# Shaping a minibinder for methionine sulfoxide reductase

The binder covers a patch of eukaryotic peptide-methionine (R)-S-oxide reductase made up of a charged helix, the loop that follows it, and neighbouring strands and loops. All structures and effects described here come from computational prediction and may differ from real binding.

Target sequence: MAAPGSVQKSEEEWRAVLSPEQFRILREKGTEPKFTGEYDKVFEEGVYNCSGCGTPLYKSTTKFDSGCGWPAFYEGLPGAINRSPDPDGRRTEITCAACGGHLGHVFKGEGHKVPTDERHCVNSVSVKLVPGKSTL

Starting binder, 76 residues: GKPYKDMSPRERAMHDLMKRMRRAARRIQAGEPVALAELSELRREGEQFMIPGDPLYTDELQELWIILLAAWRRAQ

Co-folded model of the target and the binder:
């Protein structure tokens, strides 16, 4: 797993490799419209990597159906996810620890029947599923 | 639902934004050009309400958002 901050690119470099929608979400902290994301209802076995830098972020075994219209995971891979409170104090942003790409927000204490009682609410555009059994 | 005077500040901000979004969406659907500056402002303001599970994130907001975001992307 890549070290925090190990992937750094200039804004120009990111624009050259990301689609406009990927840039809007990963670099400008946008949110995809609910129920439209590729991985909203996908539960295929594999590992979800950062779509910007390729760092593994979530195992499919932590994905669950929250009913909220975005992919939900209850736990990231060790060291893969940074958390940062939003300036308004209402939400906690989650980012790829390696490149800083915006993933979405994490919510705690919602009463979901998952081991962590957390919901990492993640934009499909921010991740790429690599199918297959995970050894991670 | 709720009368404007009984809305919280956040509810009022959303209500006022929705009126502007509806006007912009109608113009887009009528084939009128909408300036990138206006689309960008609506996008910036709307992003604050794209909160999973928030009752303010209604089906109407979703529909308007899709229209406006597509126009914003085209205007890039």
């Amino acid at each position: 797993m890549a070290a925090p901050g190990s992937v750094q690119k200039s804004e120009e470099e990111w624009r050259a490799v990301l689609s406009p929608e990927q840039f809007r979400i990963l670099r400008e902290k946008g949110t995809e419209p609910k129920f439209t994301g590729e991985y909203d209802k996908v539960f295929e076995e594999g590992v979800y990597n950062c779509s910007g830098c390729g760092t593994p972020l979530y195992k499919s075994t932590t994905k669950f159906d929250s009913g909220c219209g975005w992919p939900a995971f209850y736990e990231g891979l060790p060291g893969a996810i940074n958390r940062s409170p939003d300036p308004d104090g209402r939400r906690t942003e989650i980012t790829c620890a390696a490149c800083g790409g915006h993933l979405g927000h994490v919510f705690k204490g919602e009463g979901h029947k998952v081991p962590t009682d957390e919901r990492h609410c993640v934009n499909s555009v921010s991740v790429k599923l690599v199918p297959g059994k995970s050894t991670l | 639902g709720k009368p404007y005077k009984d809305m919280s500040p956040r509810e009022r901000a959303m209500h006022d934004l929705m009126k502007r979004m509806r006007r912009a969406a109608r113009r887009i659907q009528a084939g009128e050009p909408v300036a990138l500056a206006e689309l960008s402002e609506l996008r910036r303001e709307g992003e604050q309400f794209m909160i999973p599970g928030d009752p303010l994130y209604t089906d109407e907001l979703q529909e308007l958002w899709i229209i406006l975001l597509a126009a914003w992307r085209r205007a890039q």

Each step changes the template, meaning the best design so far, and is judged against it. Changes are always in the binder, and target residues are identified as such.

## Step 1

Problem: The starting binder cannot be placed reliably on the target, so its contacts are unknown. How does Ile51Val+Tyr57Met, in the loop between its second and third helices, alter recognition?

Solution: Predicted recognition worsens. The variant has no reliable placement either, so contacts cannot say why.

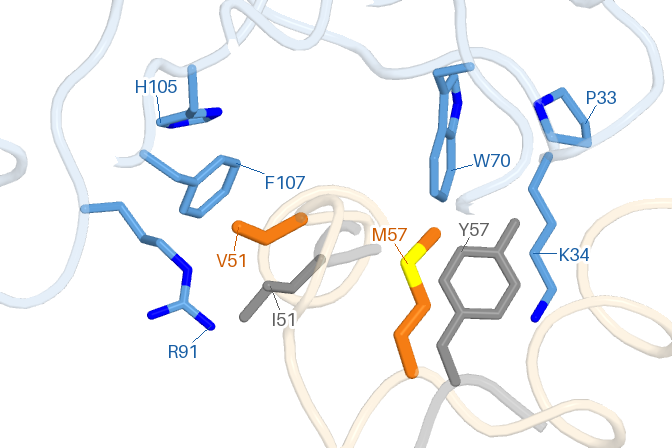
Ile51Val+Tyr57Met near target Lys34, Trp70 and Arg91, with old side chains gray, new ones orange and target residues blue. These views use one predicted model apiece and draw its polar contacts as dashes; the text goes by what most predictions agree on, which may be fewer bonds.

## Step 2

Problem: Is Gly53Leu+Ile66Val, which adds bulk to that loop and trims the third helix, an upgrade?

Solution: No, a predicted downgrade. Placement remains uncertain, though the loop may miss glycine's flexibility.

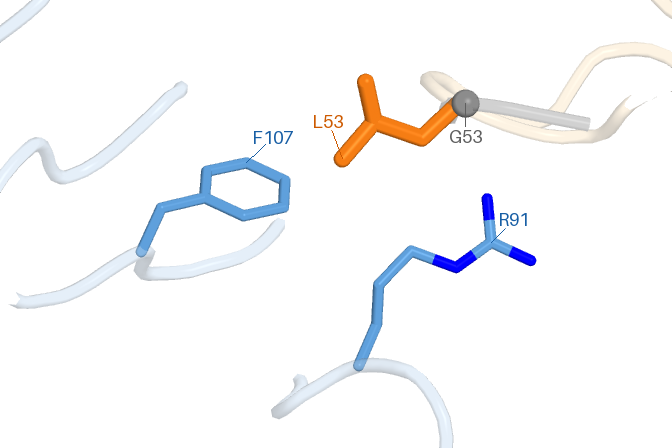
Gly53Leu near target Arg91 and Phe107, with the old binder superimposed on the new pose.

## Step 3

Problem: Glu47Gln removes a charge from the second helix. Is it positive, negative or null for affinity?

Solution: Negative, the prediction suggests. No contacts can be trusted, but the similar size of the two residues points to the lost charge.

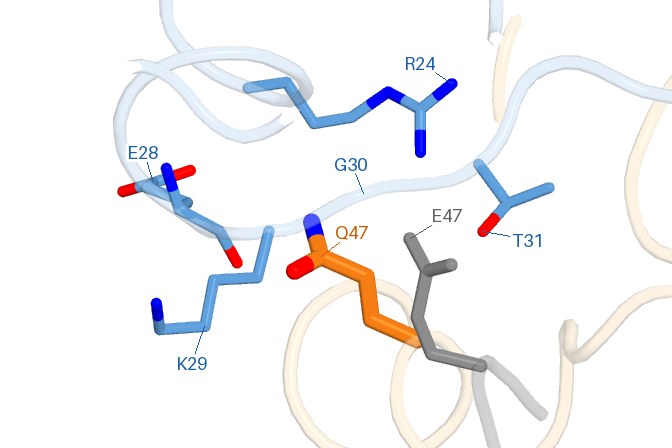
Glu47Gln near target Arg24, Glu28 and Gly30.

## Step 4

Problem: Glu47Lys+Gly53Ala reverses that charge and adds a methyl group to the loop. Does the target get a stronger partner?

Solution: No, one predicted to be weaker. With placement still unresolved, either change could be responsible.

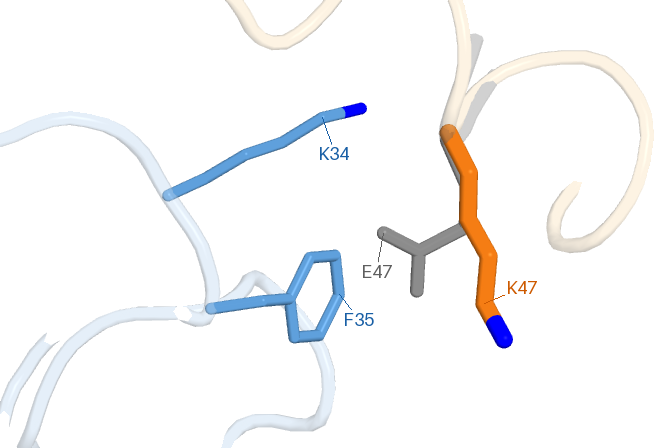
Glu47Lys near target Lys34 and Phe35, with the old binder superimposed on the new pose.

## Step 5

Problem: How does Ser40Asp+Glu47Asp, at two second-helix positions with no known partners, alter recognition?

Solution: Predicted recognition improves, and this becomes the template. The binder now has a defined placement, with Asp47 forming a salt bridge to target Arg24 and resting against target Gly30. Asp40 makes no consistent contact, so the shorter acid at 47 is the likelier contributor, though neither change is tested alone.

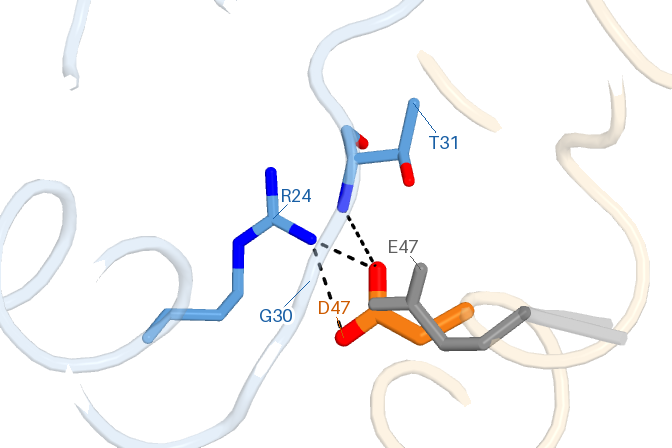
Glu47Asp with target Arg24, Gly30 and Thr31.

## Step 6

Problem: Leu69, in the third helix, lies against target Arg24 and Pro33. Is Leu69Arg an upgrade?

Solution: No, a predicted downgrade. Placement becomes uncertain, plausibly because a positive charge replaces a nonpolar contact beside the target's arginine.

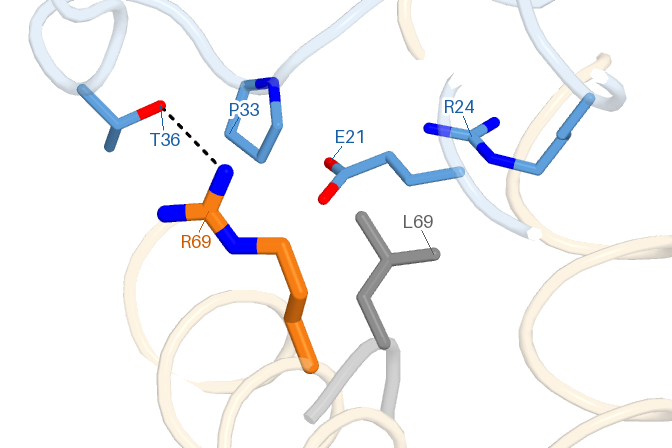
Leu69Arg with target Glu21, Arg24 and Pro33.

## Step 7

Problem: Arg43, in the second helix, touches target Arg24 and pairs with target Glu28. Gln62, in the third, hydrogen-bonds to the backbone of target Lys34. How would you rate Arg43Leu+Gln62Met for affinity?

Solution: Strongly negative in the prediction. The binder loses its defined placement, probably because nonpolar side chains cannot supply the salt bridge or hydrogen bond.

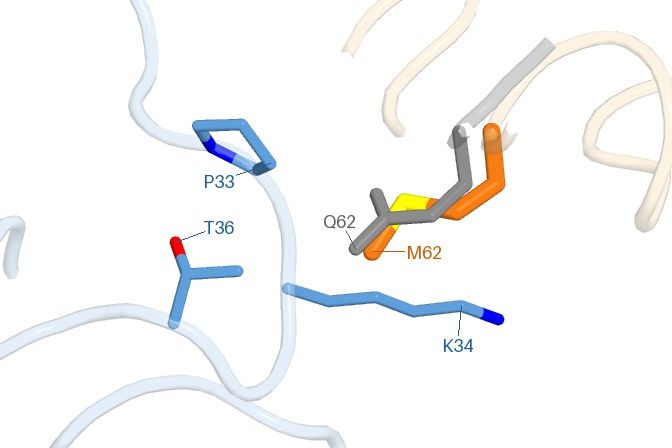
Gln62Met with target Pro33, Lys34 and Thr36.

## Step 8

Problem: Loop residue Asp54 forms a salt bridge with target Arg90. Does Asp54Glu make a stronger partner?

Solution: Yes, one predicted to be far stronger, and it becomes the template. Glu54 pairs with both target Arg90 and Arg91, presumably thanks to its longer reach. The backbone of binder Pro52 also gains a hydrogen bond to target Arg91, and binder Arg73 settles against target Glu21.

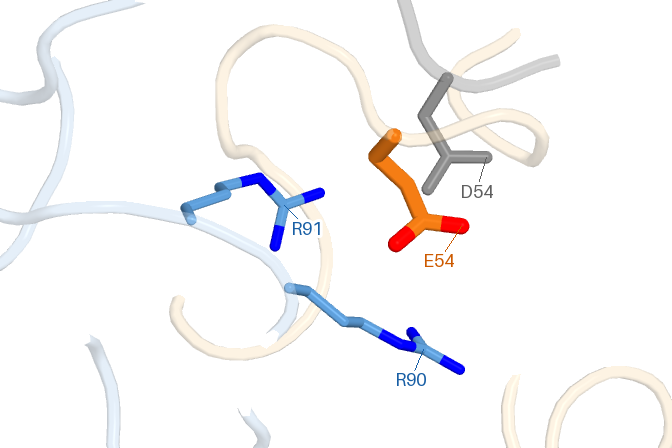
Asp54Glu with target Arg90 and Arg91.

## Step 9

Problem: Loop residue Pro52 sits among target Thr31, Trp70, Phe107 and Cys121, while Gln62 bonds to the backbone of target Lys34. How does Pro52His+Gln62Asn alter recognition?

Solution: Predicted recognition improves, and both changes enter the template. His52 keeps proline's contacts, adds target Gly104 and His105, and hydrogen-bonds to the latter. Asn62 keeps the backbone bond and now also leans on Lys34. Binder Tyr57 gains a bond from its backbone to that lysine, and binder Ile66 meets target Thr36. Histidine may fill the pocket better while asparagine draws the helix closer, but their shares cannot be separated.

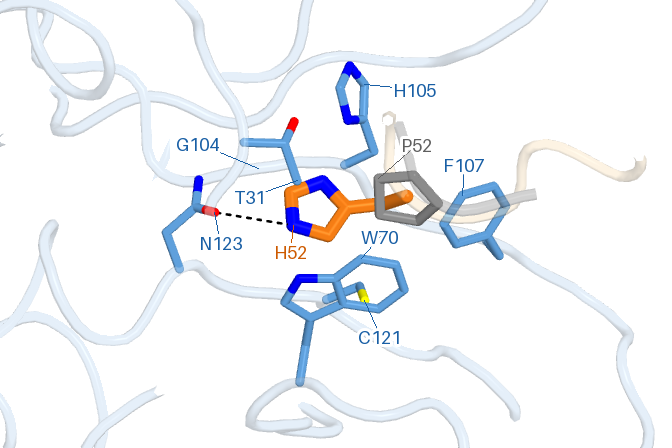
Pro52His with target Trp70, His105, Phe107 and Cys121.

## Step 10

Problem: Arg43 pairs with target Glu28, and Leu69 covers target Arg24 and Pro33. Is Arg43Lys+Leu69Glu an upgrade?

Solution: No, a large predicted downgrade. Lys43 touches target Arg24 but loses the salt bridge. Glu69 trades nonpolar packing for a like charge near target Glu21, which binder Arg73 no longer rests against. Both changes may hurt.

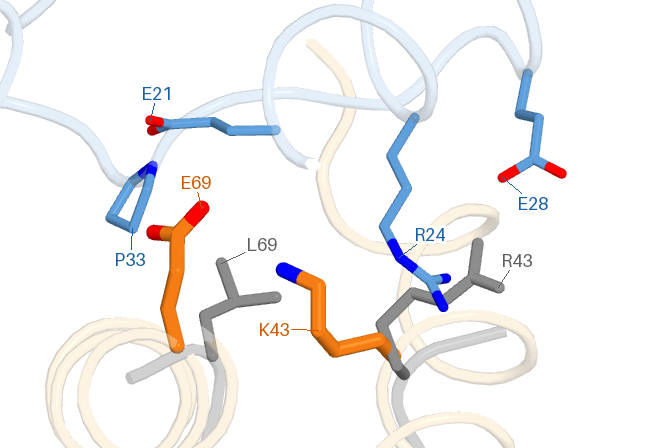
Arg43Lys+Leu69Glu with target Glu21, Arg24, Glu28 and Pro33.

## Step 11

Problem: Loop residue Tyr57 lies against target Lys34 and Trp70 and hydrogen-bonds with the lysine. Trp65, in the third helix, covers target Pro33. Is Tyr57Met+Trp65Phe positive, negative or null for affinity?

Solution: Roughly null by prediction, so the template stays. Met57 keeps the packing without the hydrogen bonds, Phe65 only grazes the target, and binder Arg73 lets go of target Glu21. Gains elsewhere may compensate: binder Arg44 pairs with target Glu28, and binder Met50 engages target Thr31 and Pro33.

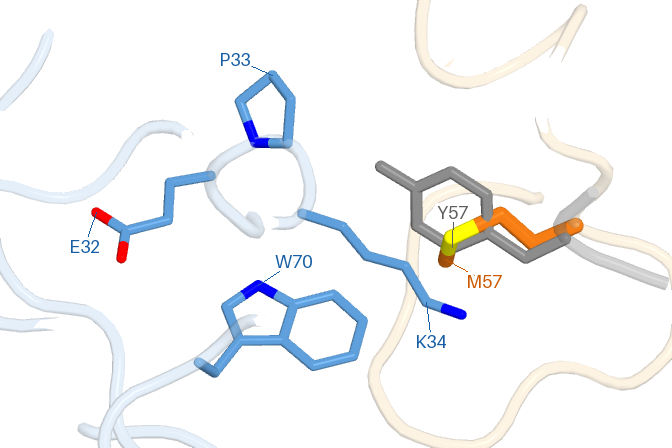
Tyr57Met with target Pro33, Lys34 and Trp70.

## Step 12

Problem: Glu45, in the second helix, has no lasting target contact, while Asn62 bonds to the backbone of target Lys34. Does Glu45Gln+Asn62Met make a stronger partner?

Solution: No, one predicted to be far weaker. Placement becomes unreliable, as in step 7. Losing the amide at 62 is the shared suspect, although methionine is never tested alone there.

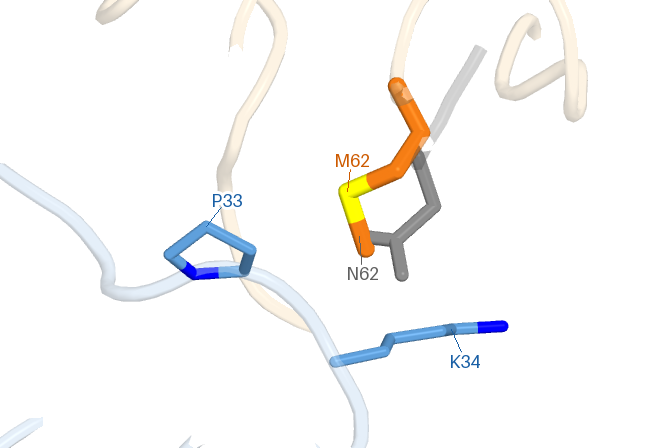
Asn62Met with target Pro33 and Lys34.

## Step 13

Problem: Trp65 rests on target Pro33. How does Trp65Phe alone alter recognition?

Solution: Predicted recognition worsens. Phe65 only brushes target Arg24, Thr31 and Pro33, and new contacts from binder Met50 and Asn62 apparently fall short of replacing the larger ring. Met57 seems to offset this cost in step 11.

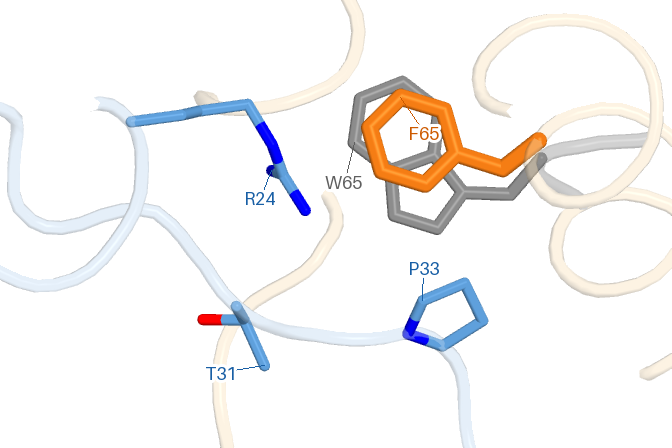
Trp65Phe with target Arg24, Thr31 and Pro33.

## Step 14

Problem: Asn62 holds target Lys34, and Trp72, further along the third helix, covers target Pro20 and Arg24. Is Asn62Gln+Trp72Asn an upgrade?

Solution: No, a large predicted downgrade. Asn72 has no stable contact. Gln62 keeps the backbone bond and touches target Pro33, but the contacts that binder Tyr57 and Ile66 gain in step 9 disappear. Both the lost ring and the longer amide may contribute.

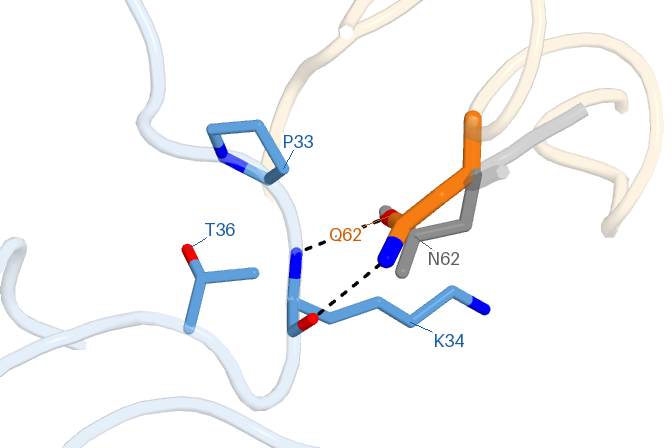
Asn62Gln with target Pro33, Lys34 and Thr36.

## Step 15

Problem: Starting from those same contacts, Asn62Gln+Trp72Tyr keeps an aromatic ring at 72. How would you rate it for affinity?

Solution: Strongly negative in the prediction. Tyr72 also fails to hold the target, suggesting that not just any ring will do, though Gln62 again clouds the comparison. The same Tyr57 and Ile66 contacts vanish, binder Leu69 leaves target Pro33, and binder Arg73 nears the like-charged target Arg24.

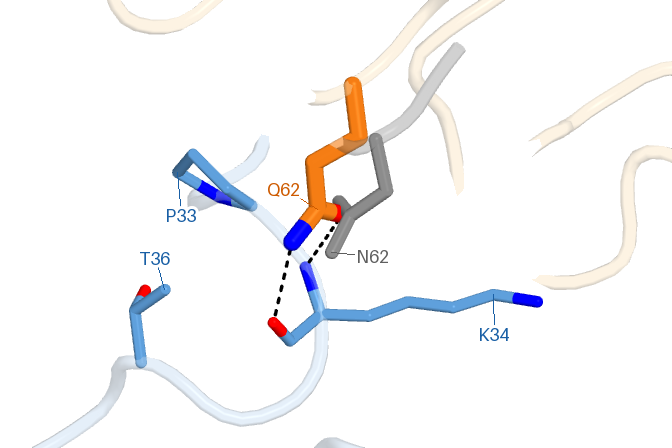
Asn62Gln beside target Pro33, Lys34 and Thr36.

## Step 16

Problem: Arg73, in the third helix, lies against target Glu21 and forms a salt bridge with it. Does Arg73Asn make a stronger partner?

Solution: No, one predicted to be about equivalent, and the template stays. Asn73 hydrogen-bonds to that glutamate's side chain and backbone, which may substitute for the charge pair.

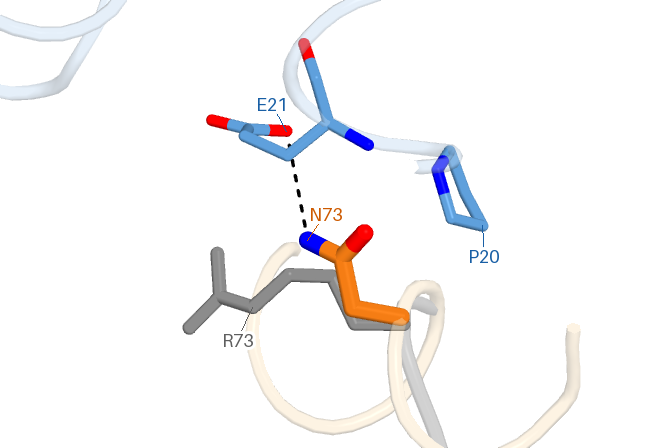
Arg73Asn with target Pro20 and Glu21.

## Step 17

Problem: Loop residue Ile51 leans on target Arg91. How does Ile51Val alter recognition?

Solution: Predicted recognition is essentially unchanged, and Ile51 stays. Valine appears large enough to keep the contact, although binder His52 loses its backbone bond to that arginine.

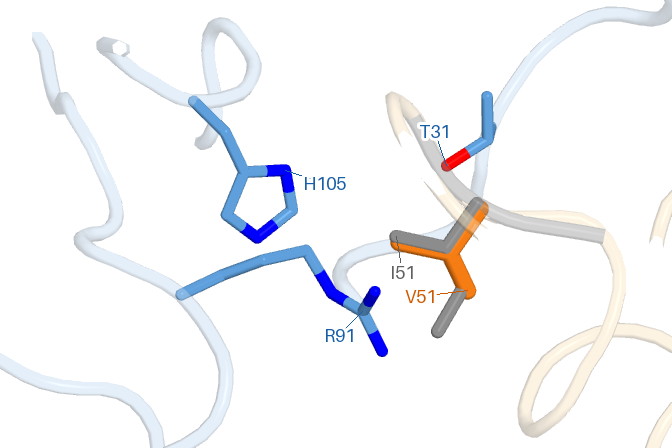
Ile51Val with target Thr31, Arg91 and His105.

## Step 18

Problem: Loop residue Met50 only skims target Thr31. Is Met50His an upgrade?

Solution: No, a large predicted downgrade. His50 and binder Asn62 gain contact with target Pro33, but hydrogen bonds are lost from binder His52 to target His105 and from binder Tyr57 to target Lys34. The rigid ring may push the loop out of position.

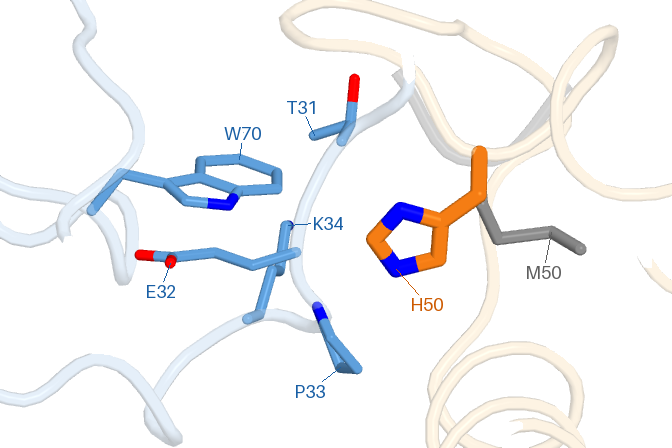
Met50His with target Thr31, Pro33 and Lys34.

## Step 19

Problem: Arg10, in the first helix, sits near the like charges of target Arg90 and Arg91, while Tyr57 engages target Lys34 and Trp70. Is Arg10Glu+Tyr57Glu positive, negative or null for affinity?

Solution: Strongly negative by prediction. Glu10 scarcely reaches target Arg90, Glu57 only grazes target Lys34, and binder His52 swaps its hydrogen bond from target His105 to target Trp70. Losing tyrosine's packing probably outweighs any relief of repulsion, though the changes are not separated.

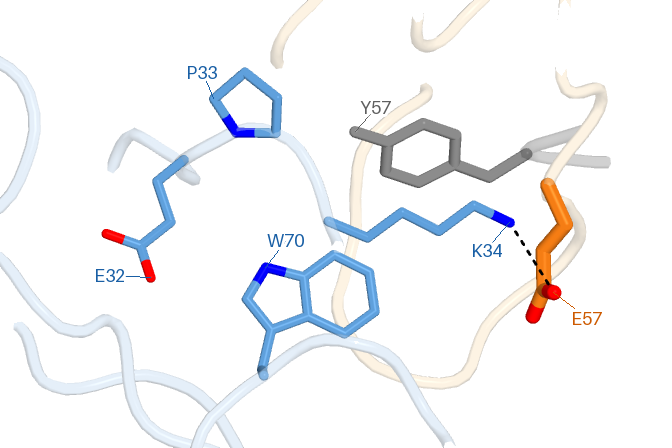
Tyr57Glu with target Glu32, Lys34 and Trp70.

## What this target wants

The best design comes from step 9. It carries Ser40Asp+Glu47Asp+Pro52His+Asp54Glu+Gln62Asn and has a confidently modelled interface, predicted to be far better than the start.

Final binder: GKPYKDMSPRERAMHDLMKRMRRAARRIQAGEPVALAELDELRREGDQFMIHGEPLYTDELNELWIILLAAWRRAQ

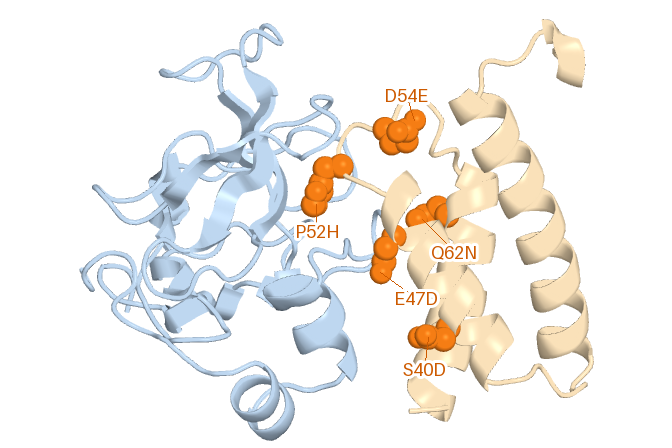
The final complex, with the target pale blue, the binder pale orange and changed side chains as orange spheres.

The predictions favor opposite charges of suitable length: binder Asp47 for target Arg24, Glu54 for target Arg91, and Arg43 for target Glu28. In the binder's loop, they favor histidine at 52 for the pocket around target Trp70 and His105, methionine over histidine at 50, and a side chain at 57 that can lie against target Lys34 and Trp70.

Along the binder's third helix, they favor a short amide at 62 for the target backbone, then Trp65, Leu69 and Trp72 to cover target Pro33, Arg24 and Pro20. There is some freedom at 51, which accepts valine, and at 73, which accepts asparagine.

The predictions disfavor charge at 69, loss of the acid at 47, and phenylalanine alone at 65. Evidence from paired changes also argues against methionine at 62, glutamate at 57 and smaller side chains at 72.